How does a small protein grip a surface where oily side chains lie among charged ones? It has to cover the hydrocarbon while leaving each nearby charge either a partner or access to water. That is the problem posed by our target, a response regulator receiver from Cellulophaga.

Target sequence: MNIKSIILVDDDESTNFINSVFIKKLDIDVDVYKALNGEEALQILEESLEDSDFFPCLLTLDINMPVMNGWAFLERYKKLTTTIKDNCVIVMTTVSEDDKDLIRATDNEDVKEFFQKPMSDEKFSALLNKYFI

Starting minibinder, 94 residues: PDWRSRRRETDEEIIEMILRHAVNLALAYEDHKARMAARGQLDQLPSDPQARIMLQRIDMLGRLAHDATGGDPERMAEWRRRFRRRLRRRLRAR

Here is the predicted structure of the unmutated complex.
Amino acid sequence: MNIKSIILVDDDESTNFINSVFIKKLDIDVDVYKALNGEEALQILEESLEDSDFFPCLLTLDINMPVMNGWAFLERYKKLTTTIKDNCVIVMTTVSEDDKDLIRATDNEDVKEFFQKPMSDEKFSALLNKYFI
Amino acid sequence: PDWRSRRRETDEEIIEMILRHAVNLALAYEDHKARMAARGQLDQLPSDPQARIMLQRIDMLGRLAHDATGGDPERMAEWRRRFRRRLRRRLRAR
Repeated sequence: MNIKSIILVDDDESTNFINSVFIKKLDIDVDVYKALNGEEALQILEESLEDSDFFPCLLTLDINMPVMNGWAFLERYKKLTTTIKDNCVIVMTTVSEDDKDLIRATDNEDVKEFFQKPMSDEKFSALLNKYFI
Repeated sequence: PDWRSRRRETDEEIIEMILRHAVNLALAYEDHKARMAARGQLDQLPSDPQARIMLQRIDMLGRLAHDATGGDPERMAEWRRRFRRRLRRRLRAR
């Protein structure tokens, strides 16, 4: 796998923990970062510019979060440097069945995939195999 | 706290972390239920999206505990006993 970091962005600490256990089950050498909102996720990405071992990265992004939700994060993300954007894969996650969220995610250039929760070790494995070979 | 997790946890550390998260989430579920009751909405609990999500996450933590114990029935029974005991203790402390 050609991946150095996974950033788990969800306001639910238990979801971030569950996802980190799914990743651990894959038994790959990757650093896992957890953010509870979009602002923390941006901070991790901005600090990553000082870490030569951070990229490539996968970011899983929940839509509904306090402080800075997933959509607000994506508006800030599109203005970030190409150093980050060329080396990060973003996938969005939601509990929602709302077609408007699917359409909006599909229309965003920075979003590679859109999943309904829950994630799984199988979904993480499929993402890593698709985008980080 | 540190944004990074670089040390690999042992299986026993993961089992304990799963237990702590499961107990905390069960407590949060009881708090949510109490808030719905206070609003006169307890009859809506079975269809409440937040309650359903919380229960789903608790169930997933139970499945992760099963995996972490290697599916050993005796270790799983111990995990469930620890979960119930710790949850009971935490509820009484409120």

Every structure here, and every verdict on whether binding rises, falls or holds, is computed rather than measured. Mutations are always in the binder, and each design is built on the running best and compared with it.

We begin with S5D and Q56K. Loop residue S5 makes a backbone hydrogen bond to target V32, and Q56, in helix 3, grazes target P118. Is this design better than the start, worse, or the same?

Prediction: Worse. No reliable bound structure emerges, so contacts cannot tell us which new charge is responsible. The start remains the running best.

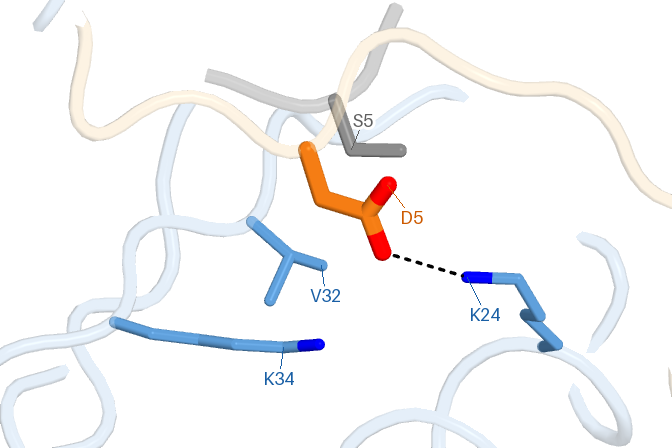
S5D near target K24, V32 and K34, with the old side chain gray, the new one orange and target residues blue. In every panel, a dashed line is a polar contact in that particular model; the text goes by what most predictions agree on, which may be fewer bonds.

Now take I53Y and Q56W, both in helix 3. I53 rests on target V95, while Q56 only brushes target P118. Say whether the pair raises binding.

Prediction: It does, by a wide margin. Y53 hydrogen-bonds to target T15 and lies against V95, K117 and P118, while W56 covers target I18, F22 and P118. The binder also shifts its seating. The two rings probably bury more oily surface, though we cannot divide the credit. Both are carried forward.

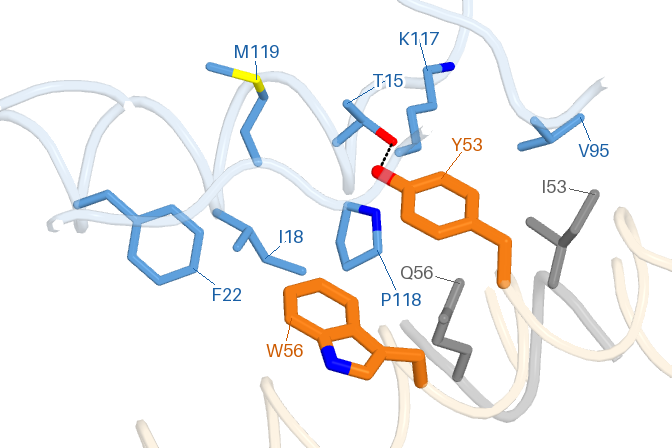
I53Y and Q56W among target T15, I18, F22, V95, K117 and P118.

Consider R4K and M60L. Loop residue R4 forms a salt bridge with target D31, and M60, in helix 3, leans on target I18 and F22. Has binding improved over the running best?

Prediction: No, it has declined sharply. K4 meets target Y33 and L60 keeps methionine's partners, but binder W56 loses target I18 and F22. Branched leucine may displace the neighboring tryptophan, although R4K could contribute. We keep neither.

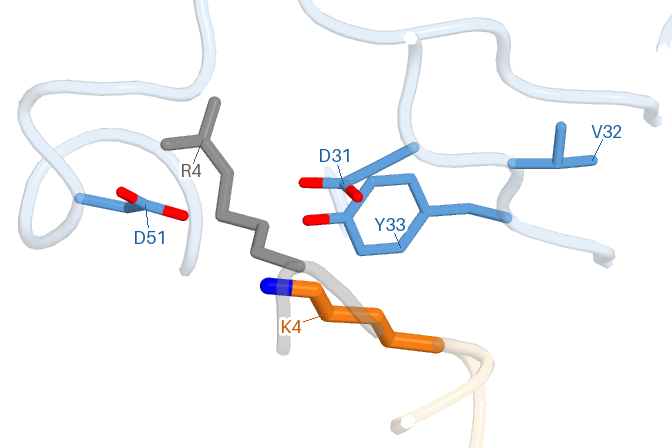
R4K near target D31, Y33 and D51, with the old binder overlaid on the new pose.

R57H and L61V both alter helix 3. R57 pairs with target D12, hydrogen-bonds to S14 and touches I18; L61 sits against target F17 and I18. Would swapping in this design improve our binder?

Prediction: No, a major setback. There is no trustworthy pose to inspect. Valine may fall short of the oily surface that leucine reaches, but the two effects cannot be separated.

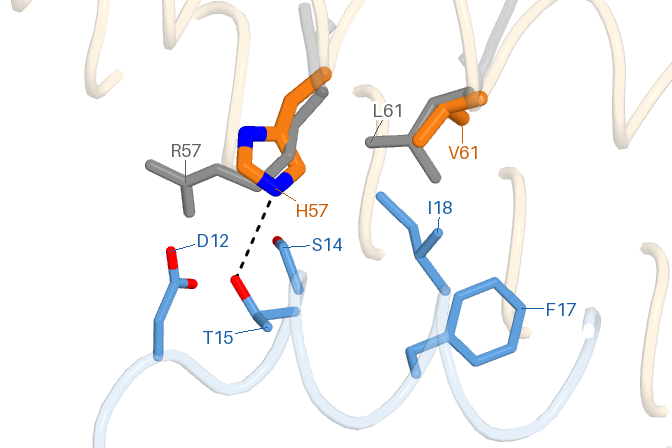
R57H and L61V beside target D12, S14, F17 and I18.

Try R57S alone, replacing that same arginine and its links to target D12, S14 and I18. Is binding increased, decreased or unchanged?

Prediction: Increased. S57 scarcely reaches target I18, and binder H21 gains a hydrogen bond to target S14. Why might losing a salt bridge help? Perhaps confining and dehydrating a long, charged side chain costs more here than its contacts repay. R57S joins the running best.

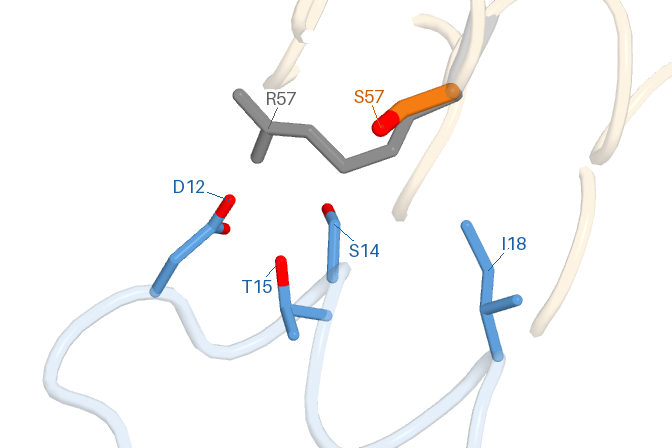
R57S beside target D12, S14, T15 and I18.

Next come R4K and D67T. In the running best, R4 touches target Y33 and pairs with D51, while D67, in helix 3, pairs with target K25. Better, worse, or the same?

Prediction: About the same. K4 keeps target Y33 and bridges to D31, while T67 finds no lasting partner. The bridge to target K25 may be worth little, as is common for ion pairs exposed to water. The running best stands.

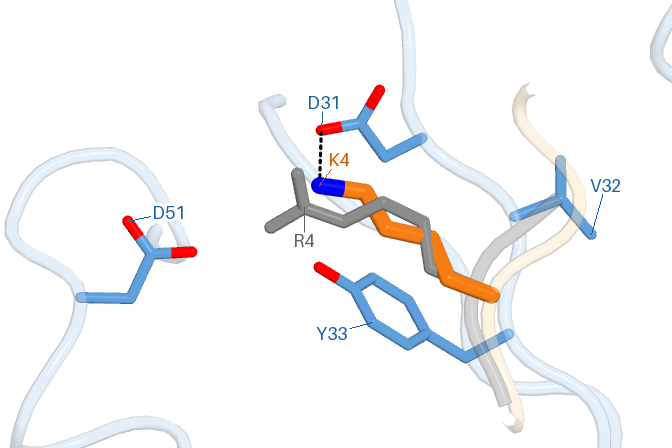
R4K near target D31, V32, Y33 and D51.

L25A and L64S shorten two leucines. L25, in helix 1, skims target S14, and L64, in helix 3, rests on target V21. Does this raise binding?

Prediction: It doesn't; binding is roughly flat. A25 and S64 make only glancing contact with those partners, and binder H21 loses its hydrogen bond to target S14. Neither leucine seems to bear much load, but without a gain we leave both in place.

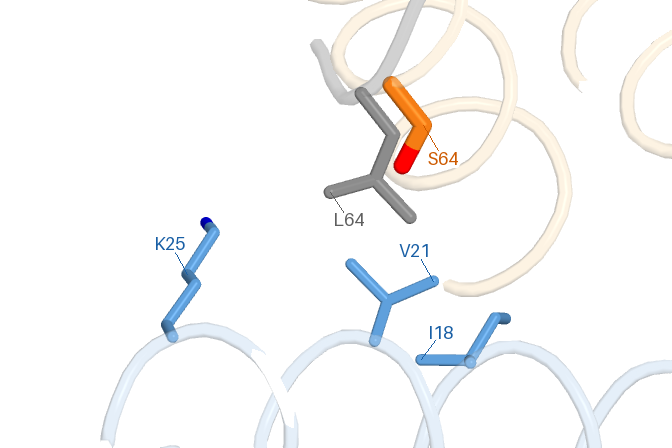
L64S near target I18, V21 and K25.

Now consider W3Y and S57W. Loop residue W3 lies against target Y33, Q43 and I44, and S57 just reaches target I18. Has binding improved?

Prediction: No, it has fallen steeply. The complex cannot be modelled with confidence. Crowding at position 57 would fit serine's advantage over arginine, but the smaller ring at position 3 may also matter.

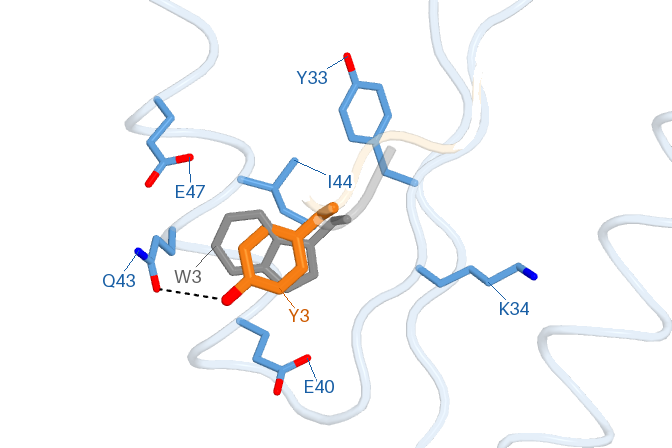
W3Y among target Y33, Q43, I44 and E47.

Take I18A and Q50E. The binder's I18, in helix 1, presses on target F17, and Q50, in helix 3, brushes target V95. Would this swap improve on the running best?

Prediction: Yes, an improvement. A18 and E50 touch those partners only lightly, and the new contacts lie elsewhere. Binder R8 hydrogen-bonds to the backbone of target I28, binder E9 pairs with target K34, and binder I14 meets target V21, although H21 loses its hydrogen bond to target S14. A smaller side chain may let helix 1 settle differently, but neither mutation is tested alone. Both are carried forward.

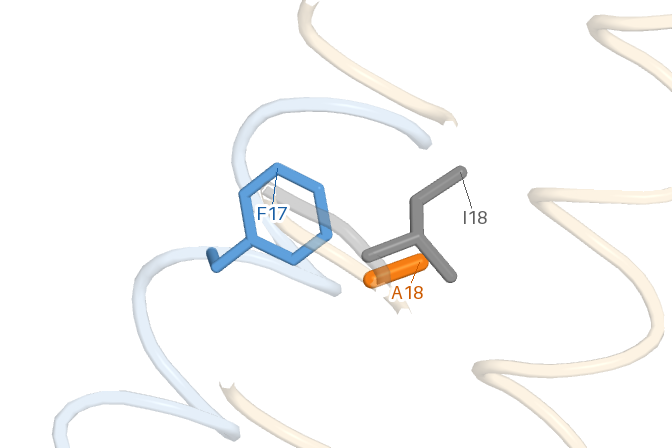
Binder mutation I18A beside target F17.

M17W and H21V sit a turn apart in helix 1. M17 contacts target F17, while H21 spans target E13, S14 and F17. How would you classify the effect on binding?

Prediction: Decreased. W17 still meets target F17, but V21 reaches only E13 and S14. Losing histidine's contact with the target's aromatic ring is a plausible cause, as is the added bulk at position 17.

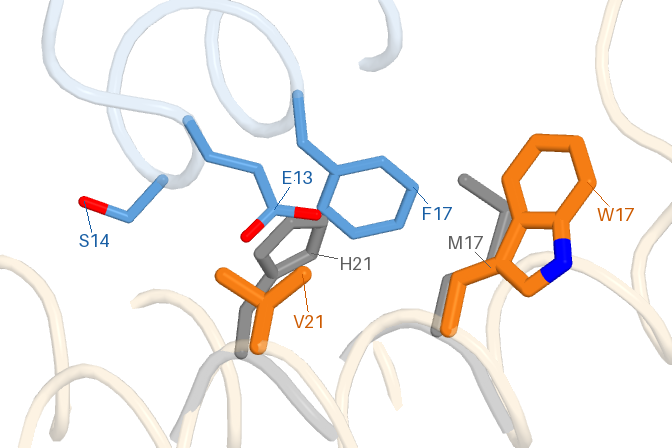
M17W and H21V against target E13, S14 and F17.

Staying in helix 1, try I14M and M17I. I14 lies on target V21 and K24, and M17 on target F17. Is this better, worse, or the same?

Prediction: Much the same. M14 touches target F17 and V21, and I17 keeps F17, while the binder's loop loses its links to target I28 and K34. Gains and losses may cancel, and neither mutation is kept.

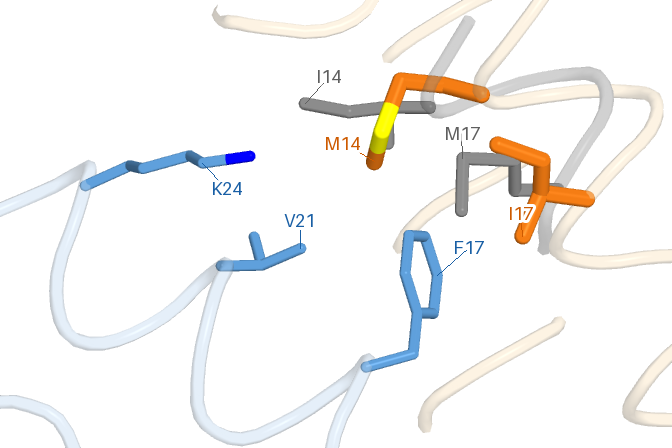
I14M and M17I near target F17, V21 and K24.

R4D reverses a charge next to target Y33, and M17Q makes a residue touching target F17 polar. Say whether this raises binding.

Prediction: It doesn't; binding stays about level. D4 has no stable contact, Q17 still lies on target F17, and binder R20 gains a salt bridge with target E13. Neither original side chain appears essential.

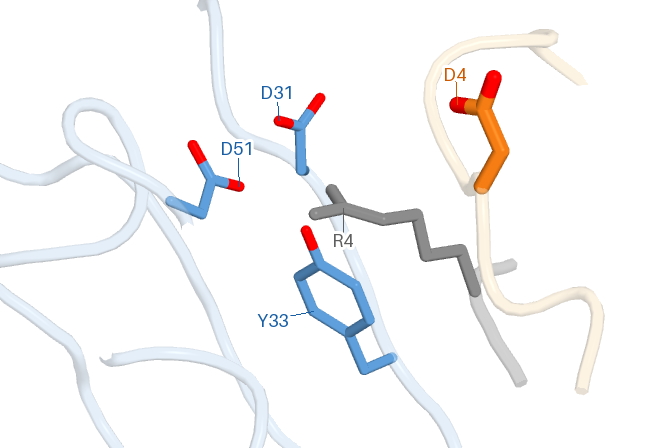
R4D near target D31, Y33 and D51.

R8W replaces a loop arginine that leans on target K24 and hydrogen-bonds to the backbone of I28. Does this version bind better than the running best?

Prediction: No, it is on a par. W8 spreads over target I23, K24, V30 and V32, while binder I14 loses target K24. The broader contact may merely repay what is given up, so R8 stays.

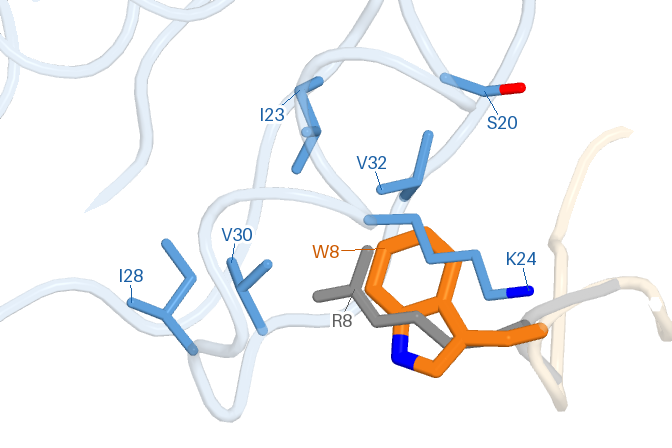
R8W among target I23, K24, I28, V30 and V32.

Now take L25T and D67Y. L25 touches target S14, and D67 pairs with target K25. Would this exchange improve our binder?

Prediction: No, it is a lateral move. T25 and binder H21 hydrogen-bond to target S14, and Y67 lies along target K25. New hydrogen bonds replace bonds to water, which may explain the lack of a net gain.

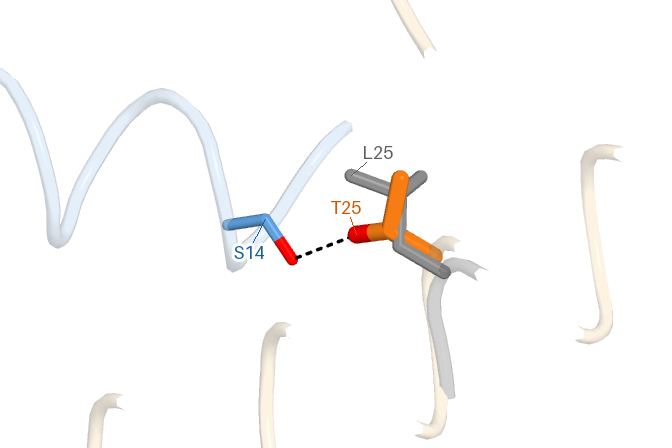
L25T beside target S14.

E9Q removes the loop charge paired with target K34, and M17E puts a charge on the residue touching target F17. Is binding increased, decreased or unchanged?

Prediction: Essentially unchanged. Q9 hydrogen-bonds to target S20 and touches K24, and E17 stays on target F17. Glutamate's methylene groups probably supply what little contact this position needs.

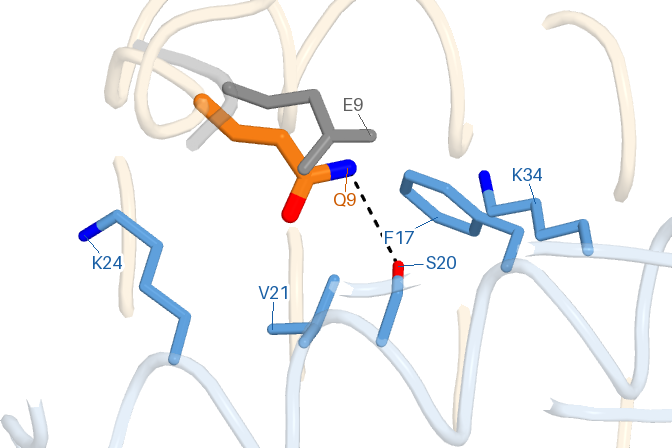
E9Q near target S20, K24 and K34.

Consider S5R and I14E. S5 now only grazes target V32, and I14 rests on target V21 and K24. Better, worse, or the same?

Prediction: About the same. R5 finds no regular partner, while E14 touches target F17 and V21 and pairs with K24. That salt bridge may offset the loss of an oily side chain.

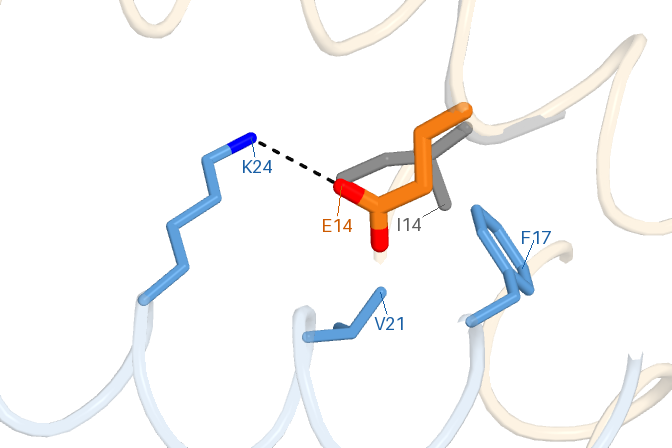
I14E beside target F17, V21 and K24.

H21W enlarges the ring touching target E13, S14 and F17, and W56V removes the ring covering target I18, F22 and P118. Does the pair raise binding?

Prediction: It doesn't; it lowers it greatly. W21 keeps histidine's partners, but V56 retains only target P118. Lost coverage of target I18 and F22 is the likelier cause, though a cost from W21 cannot be excluded.

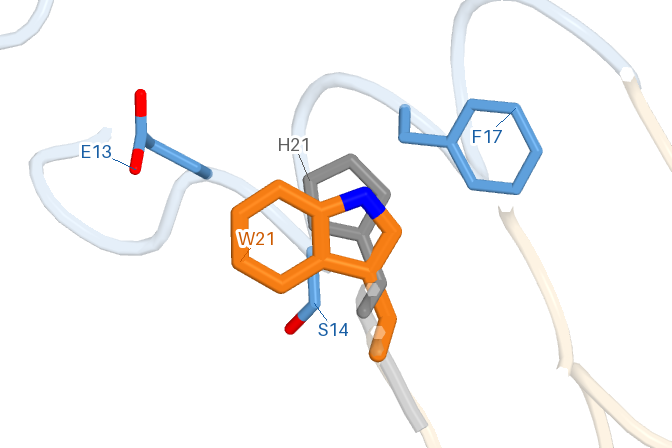
H21W against target E13, S14 and F17.

L61Y changes only the helix 3 leucine seated on target F17 and I18. Has binding improved over the running best?

Prediction: No, it has declined severely. Y61 keeps both partners and adds hydrogen bonds to target S14. Yet binder I14 loses target V21 and K24, and binder E9 loses target K34. Tyrosine is probably too large here and disturbs the fit elsewhere, so L61 stays.

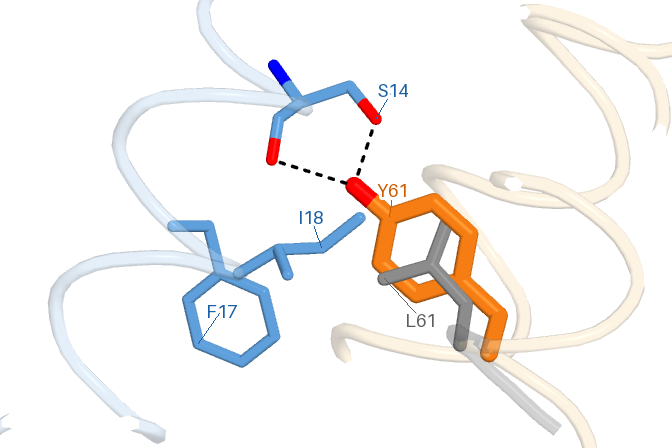
L61Y beside target S14, F17 and I18.

The best design overall carries I18A, Q50E, I53Y, Q56W and R57S. It has a confidently modelled interface and is predicted to bind far better than the start.

Final sequence: PDWRSRRRETDEEIIEMALRHAVNLALAYEDHKARMAARGQLDQLPSDPEARYMLWSIDMLGRLAHDATGGDPERMAEWRRRFRRRLRRRLRAR

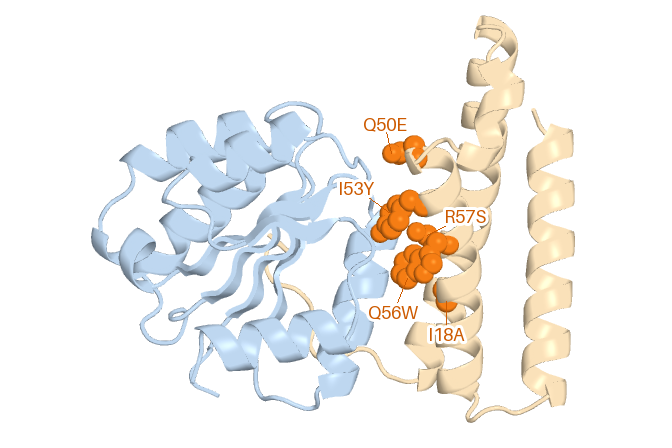
The final complex, with the target pale blue, the binder pale orange and side chains that differ from the start as orange spheres.

So what does this target want? The predictions favor a helix 3 that covers the target's oily F17, I18, F22, V95 and P118. That means aromatic rings at binder positions 53 and 56, flexible methionine at 60, leucine at 61 and a small serine at 57. In helix 1 they favor keeping H21 against target E13, S14 and F17, along with alanine at 18, whose benefit is seen only together with E50. Binder positions 4, 8, 9, 14, 17, 25, 64 and 67 each accept some substitution with little predicted change.

The clearest thing to avoid is tyrosine at 61. Paired mutations also caution against valine at 21, 56 or 61, lysine at 56, leucine at 60 and rings at 57. Extra hydrogen bonds and salt bridges are no guarantee of a gain, and the predictions chiefly favor side chains sized to fit the hydrophobic patch.